Mutations in a nanobody designed against a Granulicella XRE-family transcriptional regulator

The target is a transcriptional regulator with an XRE-family HTH domain, from Granulicella.

Target sequence: MNDLRKRNSHAKPHQDVSTRFGQRIKELRTQRNLTQVGMAREFGINRSYISQLERGRKSVSLNTIEILALGLKLSIAELLSGI

Starting nanobody, numbered sequentially along the chain: QVQLVESGGGSVQAGGSLRLSCAASGNADSLSLMGWFRQGPGKEREGVASIIRPFGKTYYTDSVKGRFTISQDNAKNTIYLQMNSLKPEDTAMYFCAGAEEIDLDGTFGSGFDYWGRGTQVTVSS

The two are predicted to dock like this:
Amino acid sequence: MNDLRKRNSHAKPHQDVSTRFGQRIKELRTQRNLTQVGMAREFGINRSYISQLERGRKSVSLNTIEILALGLKLSIAELLSGI
Amino acid sequence: QVQLVESGGGSVQAGGSLRLSCAASGNADSLSLMGWFRQGPGKEREGVASIIRPFGKTYYTDSVKGRFTISQDNAKNTIYLQMNSLKPEDTAMYFCAGAEEIDLDGTFGSGFDYWGRGTQVTVSS
């Protein structure tokens, strides 16, 4: 049953930035037809890290963002678009 | 197992150039990160340059930027360090190092698992 107090709001669910970033990474990965294992191999990073990252369980550094952007062939701005 | 073998060290006068090579053998295709470290007399080992092999992204310590260039030939599992405009301060044993995975959770420079035996570079005044 939906809470009536939220019915008149267009507020998104309260997601922290790590969750929103993880969803963005998953979107970009799947658009490229990459599995998590495939992305891990191509980027030279740990598959478990990718899994935790996509679930919003990682607080990433700017260097990590740069490495991910390089592997996805995006600018950092493009990687972070819509977050 | 991976073995790393450096070559190309030697003695040069200040202002000169040297090119170091590091050939990786064994399961060398597994190395995603390779780099160069150096240890001068009485000093601790320090990072010089590194390359993320799948993307070709390079990093340099400030004291060598503009003078040194790291590069790779992935078909030969080899990295190079072109050292130009050498200074006496560059005198050190130079080591090749490698890691199978980039450690995004770890501290900078702590993730290298494989090390070569080193090659001496001596720069005289």
């Amino acid at each position: 049953m939906n809470d009536l107090r939220k019915r008149n709001s267009h507020a998104k669910p309260h997601q922290d930035v790590s969750t929103r970033f993880g969803q963005r990474i998953k979107e970009l990965r799947t658009q490229r037809n990459l599995t998590q294992v495939g992305m891990a191999r191509e980027f030279g990073i740990n598959r478990s890290y990718i899994s935790q990252l996509e679930r919003g369980r990682k607080s990433v550094s700017l260097n990590t963002i740069e490495i991910l952007a390089l592997g996805l062939k995006l600018s950092i701005a493009e990687l972070l678009s819509g977050i | 197992q991976v073995q790393l073998v450096e070559s190309g060290g030697g003695s040069v006068q200040a202002g000169g150039s040297l090119r170091l090579s590091c050939a990786a053998s064994g399961n060398a295709d597994s190395l995603s990160l390779m780099g160069w470290f150096r240890q001068g007399p009485g000093k601790e080992r320090e990072g010089v340059a590194s390359i993320i092999r799948p993307f070709g992204k390079t990093y340099y310590t400030d004291s060598v930027k503009g003078r040194f260039t790291i590069s790779q030939d992935n078909a030969k599992n080899t990295i190079y360090l072109q050292m130009n405009s050498l200074k006496p301060e560059d005198t050190a044993m130079y080591f090749c190092a490698g890691a199978e995975e980039i450690d995004l959770d770890g501290t900078f420079g702590s993730g290298f698992d494989y090390w070569g035996r080193g090659t001496q570079v001596t720069v005289s005044s």

All structures and binding outcomes here are computed predictions, and none has been tested by experiment.

1. The first design mutates the starting nanobody's CDR2, changing isoleucine 52 to leucine and phenylalanine 55 to asparagine. Ile52 rests on the target's Ile67, and Phe55 on its Phe43, Leu70 and Gly71. The design is predicted to bind worse and has no reliable pose. A small polar amide probably covers this hydrophobic patch poorly, although the leucine may also contribute.

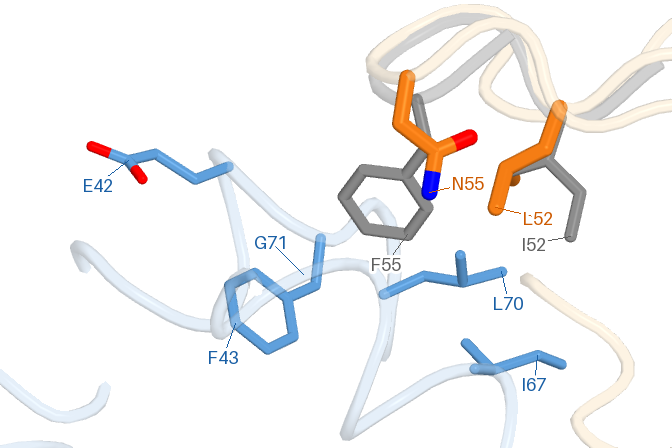
Ile52 to leucine and Phe55 to asparagine, overlaid on the earlier pose near target Phe43, Ile67, Leu70 and Gly71, with old side chains gray, new ones orange and target residues blue. The close-ups each come from a single predicted structure, whose polar contacts are dashed; some don't hold up in repeat predictions, and the text doesn't count them.

2. Lysine 57 to arginine in CDR2 is paired with isoleucine 102 to serine in CDR3. Lys57 forms a salt bridge with the target's Glu66 and lies against Leu70. Ile102 makes a backbone-to-backbone hydrogen bond with the target's Gly44 and packs against Ile45. The pair is computed to be unfavorable, and the nanobody cannot be placed with confidence. Arginine keeps the charge, so lost hydrophobic bulk at 102 is the likelier cause.

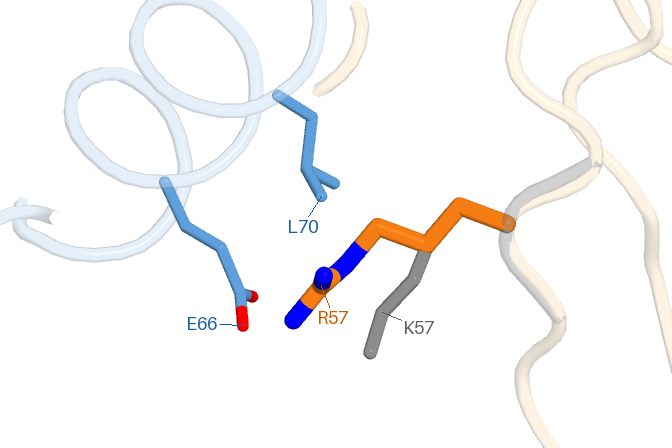
Lys57 to arginine, overlaid on the earlier pose beside target Glu66 and Leu70.

3. Two CDR3 residues change, isoleucine 102 to proline and leucine 104 to glycine. Both touch the target's Ile45, and Leu104 also reaches its Tyr49 and Thr64. The modelled interface deteriorates, leaving no dependable pose. Either mutation could be responsible, since proline cannot donate a backbone hydrogen bond and glycine has no side chain to pack.

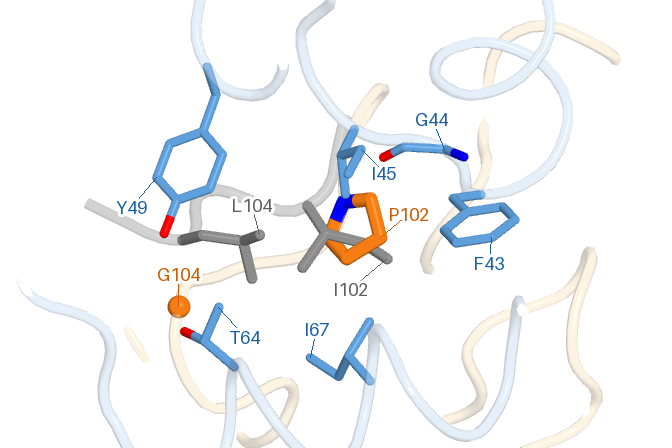
Ile102 to proline and Leu104 to glycine, overlaid on the earlier pose near target Gly44, Ile45, Tyr49 and Thr64.

4. This design changes serine 32 to aspartate in CDR1, where serine meets the target's Gly44, and leucine 104 to phenylalanine, at the contact with its Ile45, Tyr49 and Thr64. The mutations are expected to reduce affinity, and the binding geometry is uncertain. The ring may fit poorly in leucine's place, or the new charge may be unwelcome.

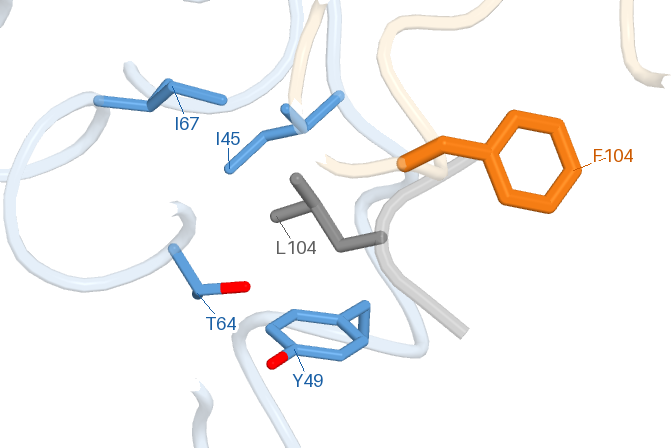
Leu104 to phenylalanine, overlaid on the earlier pose among target Ile45, Tyr49, Thr64 and Ile67.

5. Next come tyrosine 59 to tryptophan and aspartate 105 to valine. Tyr59, in CDR2, only grazes the target's Glu66 and Ile67, whereas Asp105, in CDR3, rests on its Tyr49 and forms a salt bridge with Lys58. Predicted binding is worse, with no credible pose. Losing the charge pair is a plausible cause, as is crowding by tryptophan.

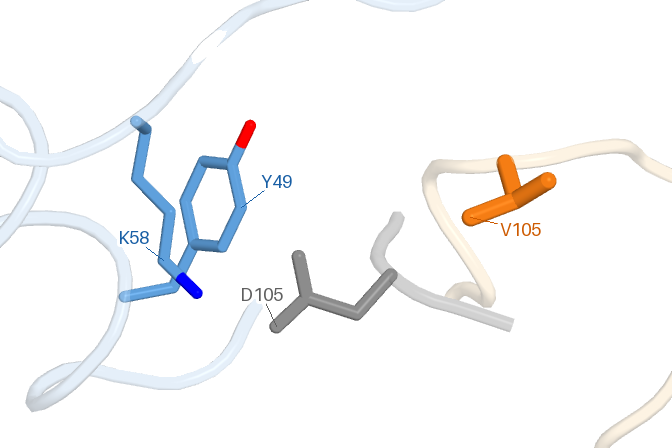
Asp105 to valine, overlaid on the earlier pose beside target Tyr49 and Lys58.

6. Isoleucine 52 to methionine alters the contact with the target's Ile67, and leucine 104 to histidine the contact with its Ile45, Tyr49 and Thr64. The combination is computed to be unfavorable and yields no trustworthy pose. A polar imidazole may be a poor substitute for leucine, though methionine's effect cannot be separated.

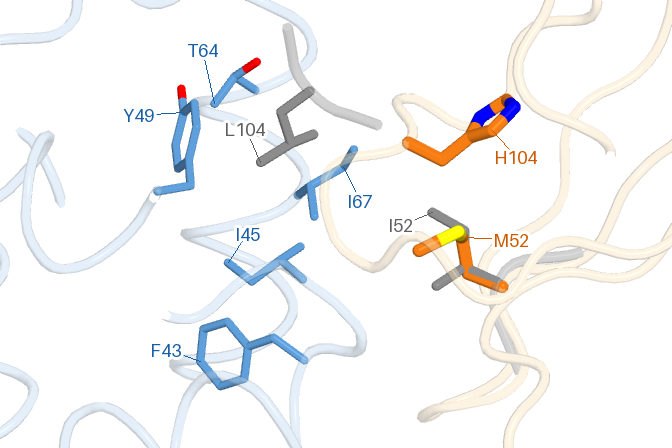
Ile52 to methionine and Leu104 to histidine, overlaid on the earlier pose near target Ile45, Tyr49, Thr64 and Ile67.

7. The mutations are proline 54 to arginine in CDR2 and glutamate 101 to glutamine in CDR3. Pro54 skims the target's Glu42 and Phe43, while Glu101 packs against and hydrogen-bonds to its Asn46. The modelled interface improves greatly, and this design becomes the running best. Arg54 lies along the target's Glu42 and hydrogen-bonds to its backbone, whereas Gln101 only brushes Gly44, Ile45 and Asn46. Lys57 gains packing against target Glu66, and Phe55 loses it with Phe43. The arginine's reach and the more positive charge may explain the gain, but neither mutation is tested alone.

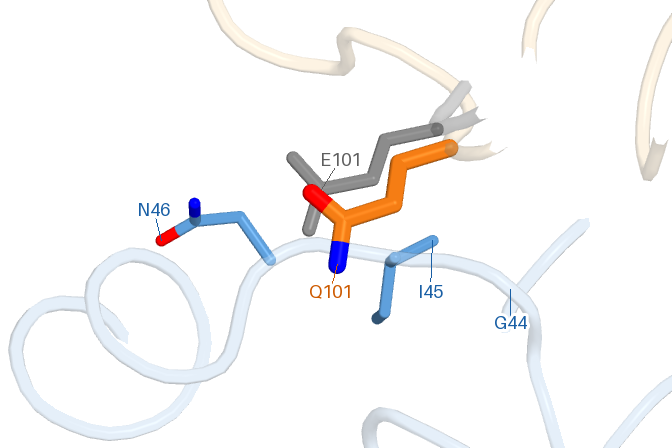
Glu101 to glutamine beside target Gly44, Ile45 and Asn46.

8. The running best receives arginine 54 to histidine, phenylalanine 55 to aspartate and isoleucine 102 to valine. The old residues engage, respectively, the target's Glu42, its Leu70 and Gly71, and its Gly44 and Ile45. This design is predicted to bind far worse and lacks a convincing pose. Histidine has less reach than arginine, aspartate brings charge to a nonpolar patch, and valine offers less packing surface, so all three may contribute.

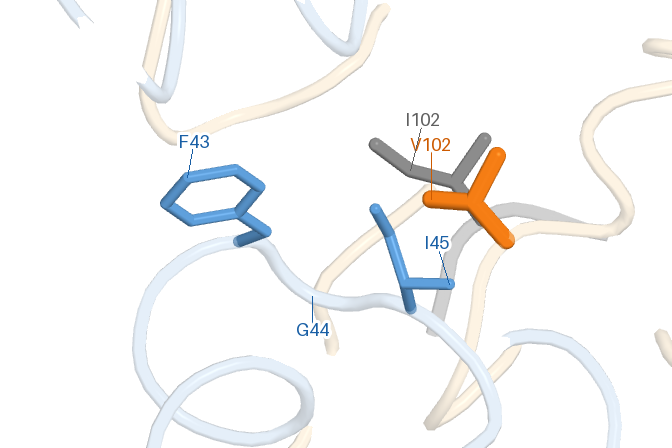
Ile102 to valine beside target Phe43, Gly44 and Ile45.

9. This design combines phenylalanine 55 to isoleucine, lysine 57 to glycine and leucine 104 to glutamine. Phe55 and Lys57 share the target's Leu70, Lys57 pairs with its Glu66, and Leu104 sits against Ile45, Tyr49 and Thr64. The set is expected to reduce affinity. Ile55 contacts the target's Ile67 and Gly71, Gly57 loses the salt bridge, and Gln104 finds no stable partner. Arg54 also loses its hydrogen bond and Ile102 and Asp105 their packing, suggesting that the whole interface loosens.

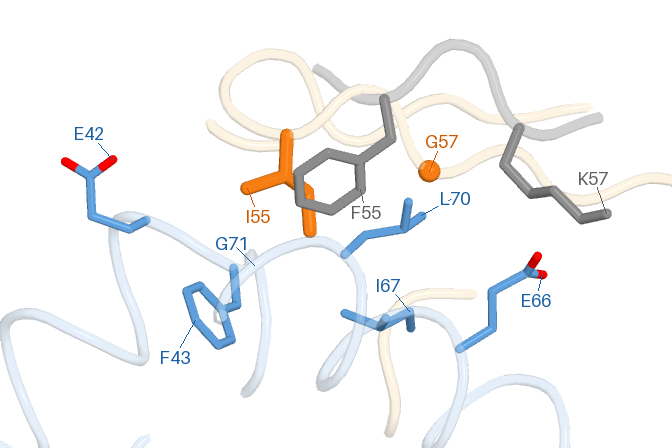
Phe55 to isoleucine and Lys57 to glycine near target Glu66, Ile67, Leu70 and Gly71.

10. The changes here are serine 32 to asparagine, phenylalanine 55 to tyrosine and aspartate 105 to glutamate. Ser32 grazes the target's Gly44, Phe55 covers its Leu70 and Gly71, and Asp105 meets Tyr49 and Lys58. The modelled interface deteriorates. All these contacts persist, including the salt bridge, and Glu105 adds packing against the target's Lys58, so the contacts do not explain the result.

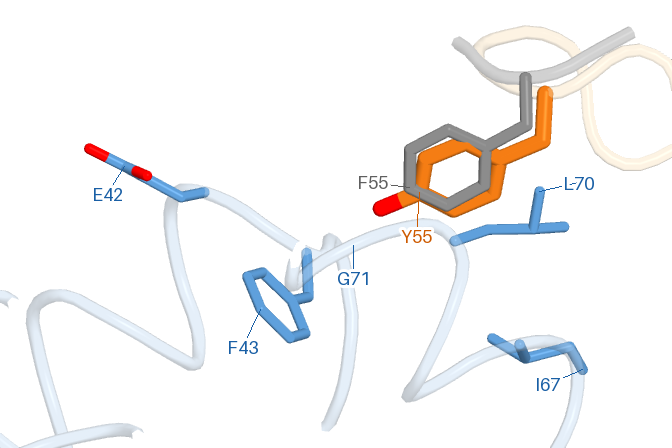
Phe55 to tyrosine near target Ile67, Leu70 and Gly71.

11. Lysine 57 to histidine, tyrosine 59 to glutamate and leucine 104 to asparagine are introduced together. Lys57 pairs with the target's Glu66, Tyr59 now rests on its Asn63, and Leu104 contacts Ile45, Tyr49 and Thr64. They are computed to be highly unfavorable, and no clear pose emerges. Removing a positive charge and adding a negative one near the target's Glu66 probably compounds the loss of hydrophobic packing at 104.

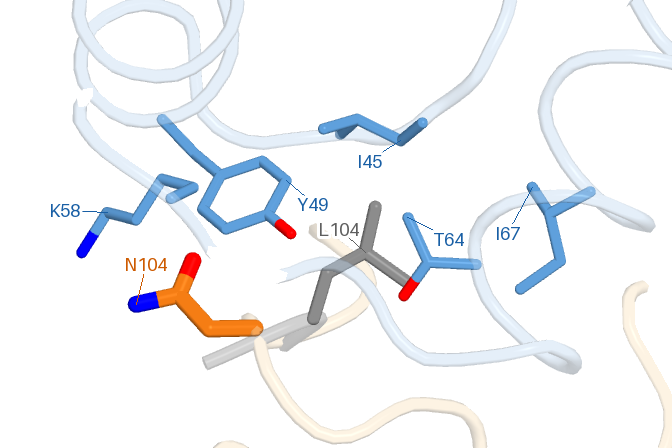
Leu104 to asparagine near target Ile45, Tyr49 and Thr64.

12. Serine 32 to alanine and glutamate 100 to arginine, the latter in CDR3, involve residues that make only glancing contact with the target's Gly44. Predicted binding is essentially unchanged, and the running best is retained. Both new side chains remain marginal to the interface, which may be why even a charge reversal is tolerated.

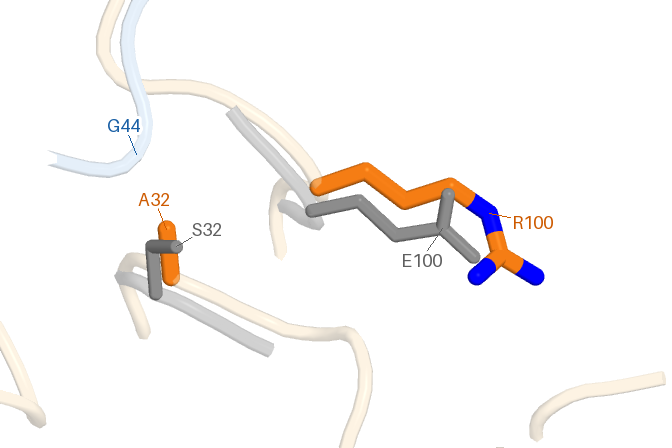
Ser32 to alanine and Glu100 to arginine beside target Gly44.

13. This design carries serine 32 to tyrosine, lysine 57 to histidine and glutamine 101 to histidine. Ser32 and Gln101 lightly touch the target around Gly44, and Lys57 contacts its Glu66 and Leu70. A large reduction in affinity is expected. Tyr32 hydrogen-bonds to the backbone of the target's Arg41 and packs against Phe43 and Gly44, while His101 stays peripheral. His57 keeps its packing but trades the salt bridge for a hydrogen bond, and Ile102 loses its packing with target Ile45. These losses may outweigh the tyrosine's new contacts.

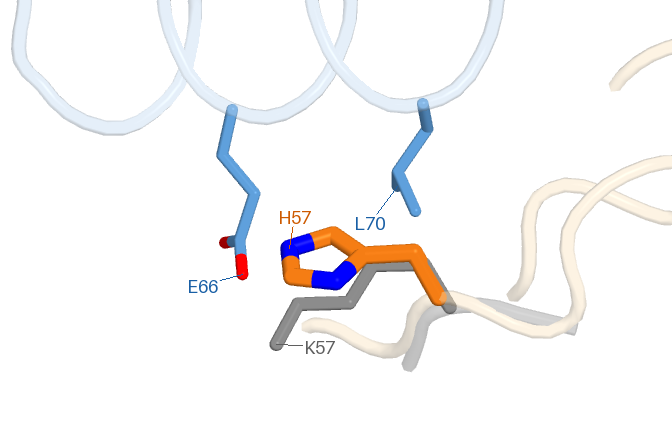
Lys57 to histidine beside target Glu66 and Leu70.

14. Serine 32 to threonine, at the light contact with the target's Gly44, accompanies leucine 104 to asparagine and aspartate 105 to tryptophan. Leu104 and Asp105 share the target's Tyr49, and Asp105 pairs with its Lys58. The design is predicted to bind worse. Thr32 packs against target Gly44, Ile102 gains Ile67, and Asn104 contacts and hydrogen-bonds to Tyr49, but Trp105 merely brushes Ser61. The gains apparently cannot replace the salt bridge and leucine's broader packing.

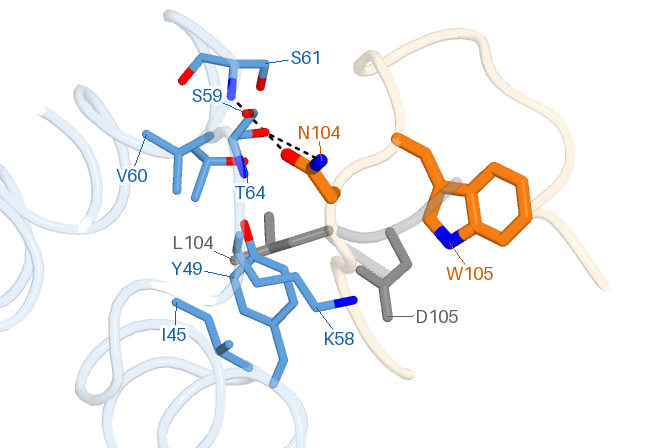
Leu104 to asparagine and Asp105 to tryptophan near target Ile45, Tyr49, Lys58, Ser61 and Thr64.

15. The mutations are isoleucine 52 to valine, lysine 57 to arginine and, in CDR3, glycine 109 to leucine. Ile52 touches the target's Ile67, Lys57 its Glu66 and Leu70, and Gly109 has no persistent contact. They are expected to enhance affinity greatly, making this design the running best. Val52 keeps its contact, Arg57 preserves lysine's interactions while adding target Ile67, and Leu109 still has no steady partner. Phe55 also reaches the target's Ile67, and Phe108 meets its Asn63 and Ile67. The three changes may together let the loops settle closer around this helix. Arginine's presence here also points to Ser102 as the problem in design 2.

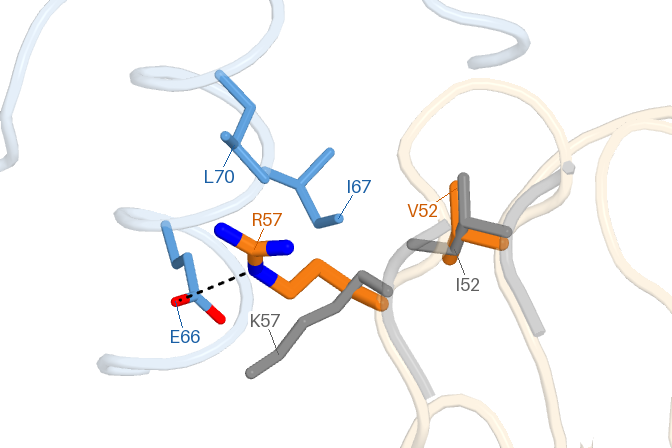
Ile52 to valine and Lys57 to arginine near target Glu66, Ile67 and Leu70.

16. Arginine 54 to asparagine is combined with aspartate 105 to isoleucine. In the running best, Arg54 forms both a backbone hydrogen bond and a salt bridge with the target's Glu42, and Asp105 packs against its Tyr49 and pairs with Lys58. The modelled interface deteriorates sharply. Asn54 scarcely reaches the target's Glu42 and Phe43, and Ile105 retains only Tyr49. The loss of both charge pairs is the likely reason.

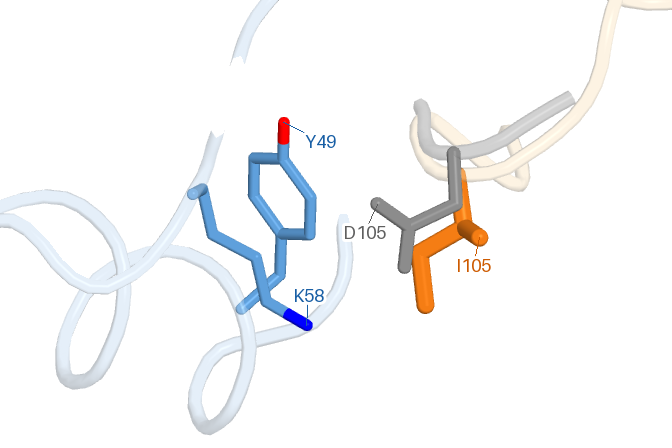
Asp105 to isoleucine beside target Tyr49 and Lys58.

17. Phenylalanine 55 to leucine is paired with tyrosine 59 to phenylalanine. Phe55 spans the target's Ile67, Leu70 and Gly71, and Tyr59 rests on its Asn63. The pair is computed to be unfavorable. Phe59 and Leu104 gain contact with the target's Ile67, and Arg57 hydrogen-bonds to Asn63, but Leu55 loses Gly71 and Ile102 loses Ile45. Leucine may cover the helix less fully than the ring, though the missing hydroxyl at 59 could also matter.

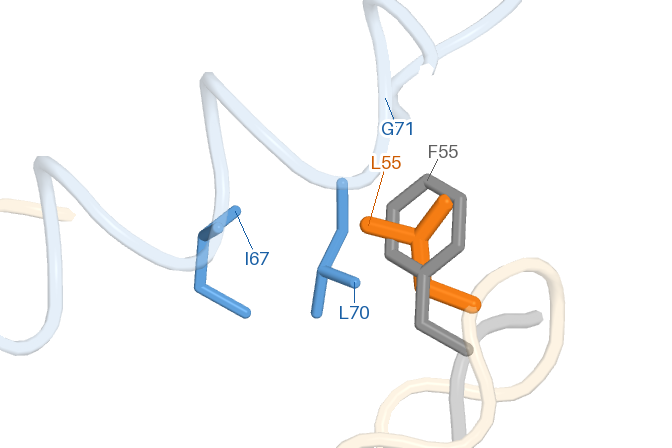
Phe55 to leucine beside target Ile67, Leu70 and Gly71.

Design 15 is the best overall and is predicted to bind far better than the start, with moderate confidence in its interface. It carries Arg54 and Gln101 from design 7, together with Val52, Arg57 and Leu109.

Final sequence: QVQLVESGGGSVQAGGSLRLSCAASGNADSLSLMGWFRQGPGKEREGVASIVRRFGRTYYTDSVKGRFTISQDNAKNTIYLQMNSLKPEDTAMYFCAGAEQIDLDGTFLSGFDYWGRGTQVTVSS

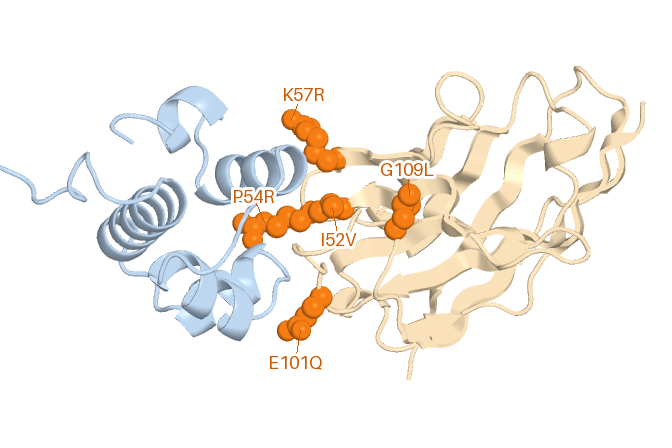
The final complex, with the target pale blue, the nanobody pale orange and side chains that differ from the start as orange spheres.

The predictions favor a hydrophobic center bordered by complementary charges, although no mutation is tested in isolation. On the nanobody, Val52, Phe55 and Phe108 gather around the target's Ile67, with Phe55 extending to its Leu70 and Gly71. Branched nonpolar side chains suit positions 102 and 104: Ile102 packs against the target's Ile45 and pairs its backbone with Gly44, while Leu104 covers Ile45, Tyr49 and Thr64. Around these, the models prefer arginines at 54 and 57 for the target's Glu42 and Glu66, and aspartate at 105 for its Lys58. Gln101 hydrogen-bonds to the target's Asn46 in the final model, and Tyr59 rests on its Asn63. Positions 32 and 100 appear to tolerate at least alanine and arginine, respectively.

The predictions argue against removing the salt bridges or placing polar residues in the hydrophobic center, even when new contacts form elsewhere. Conservative substitutions also call for caution, since every design that replaces Phe55, Ile102, Leu104 or Asp105 is predicted to bind worse.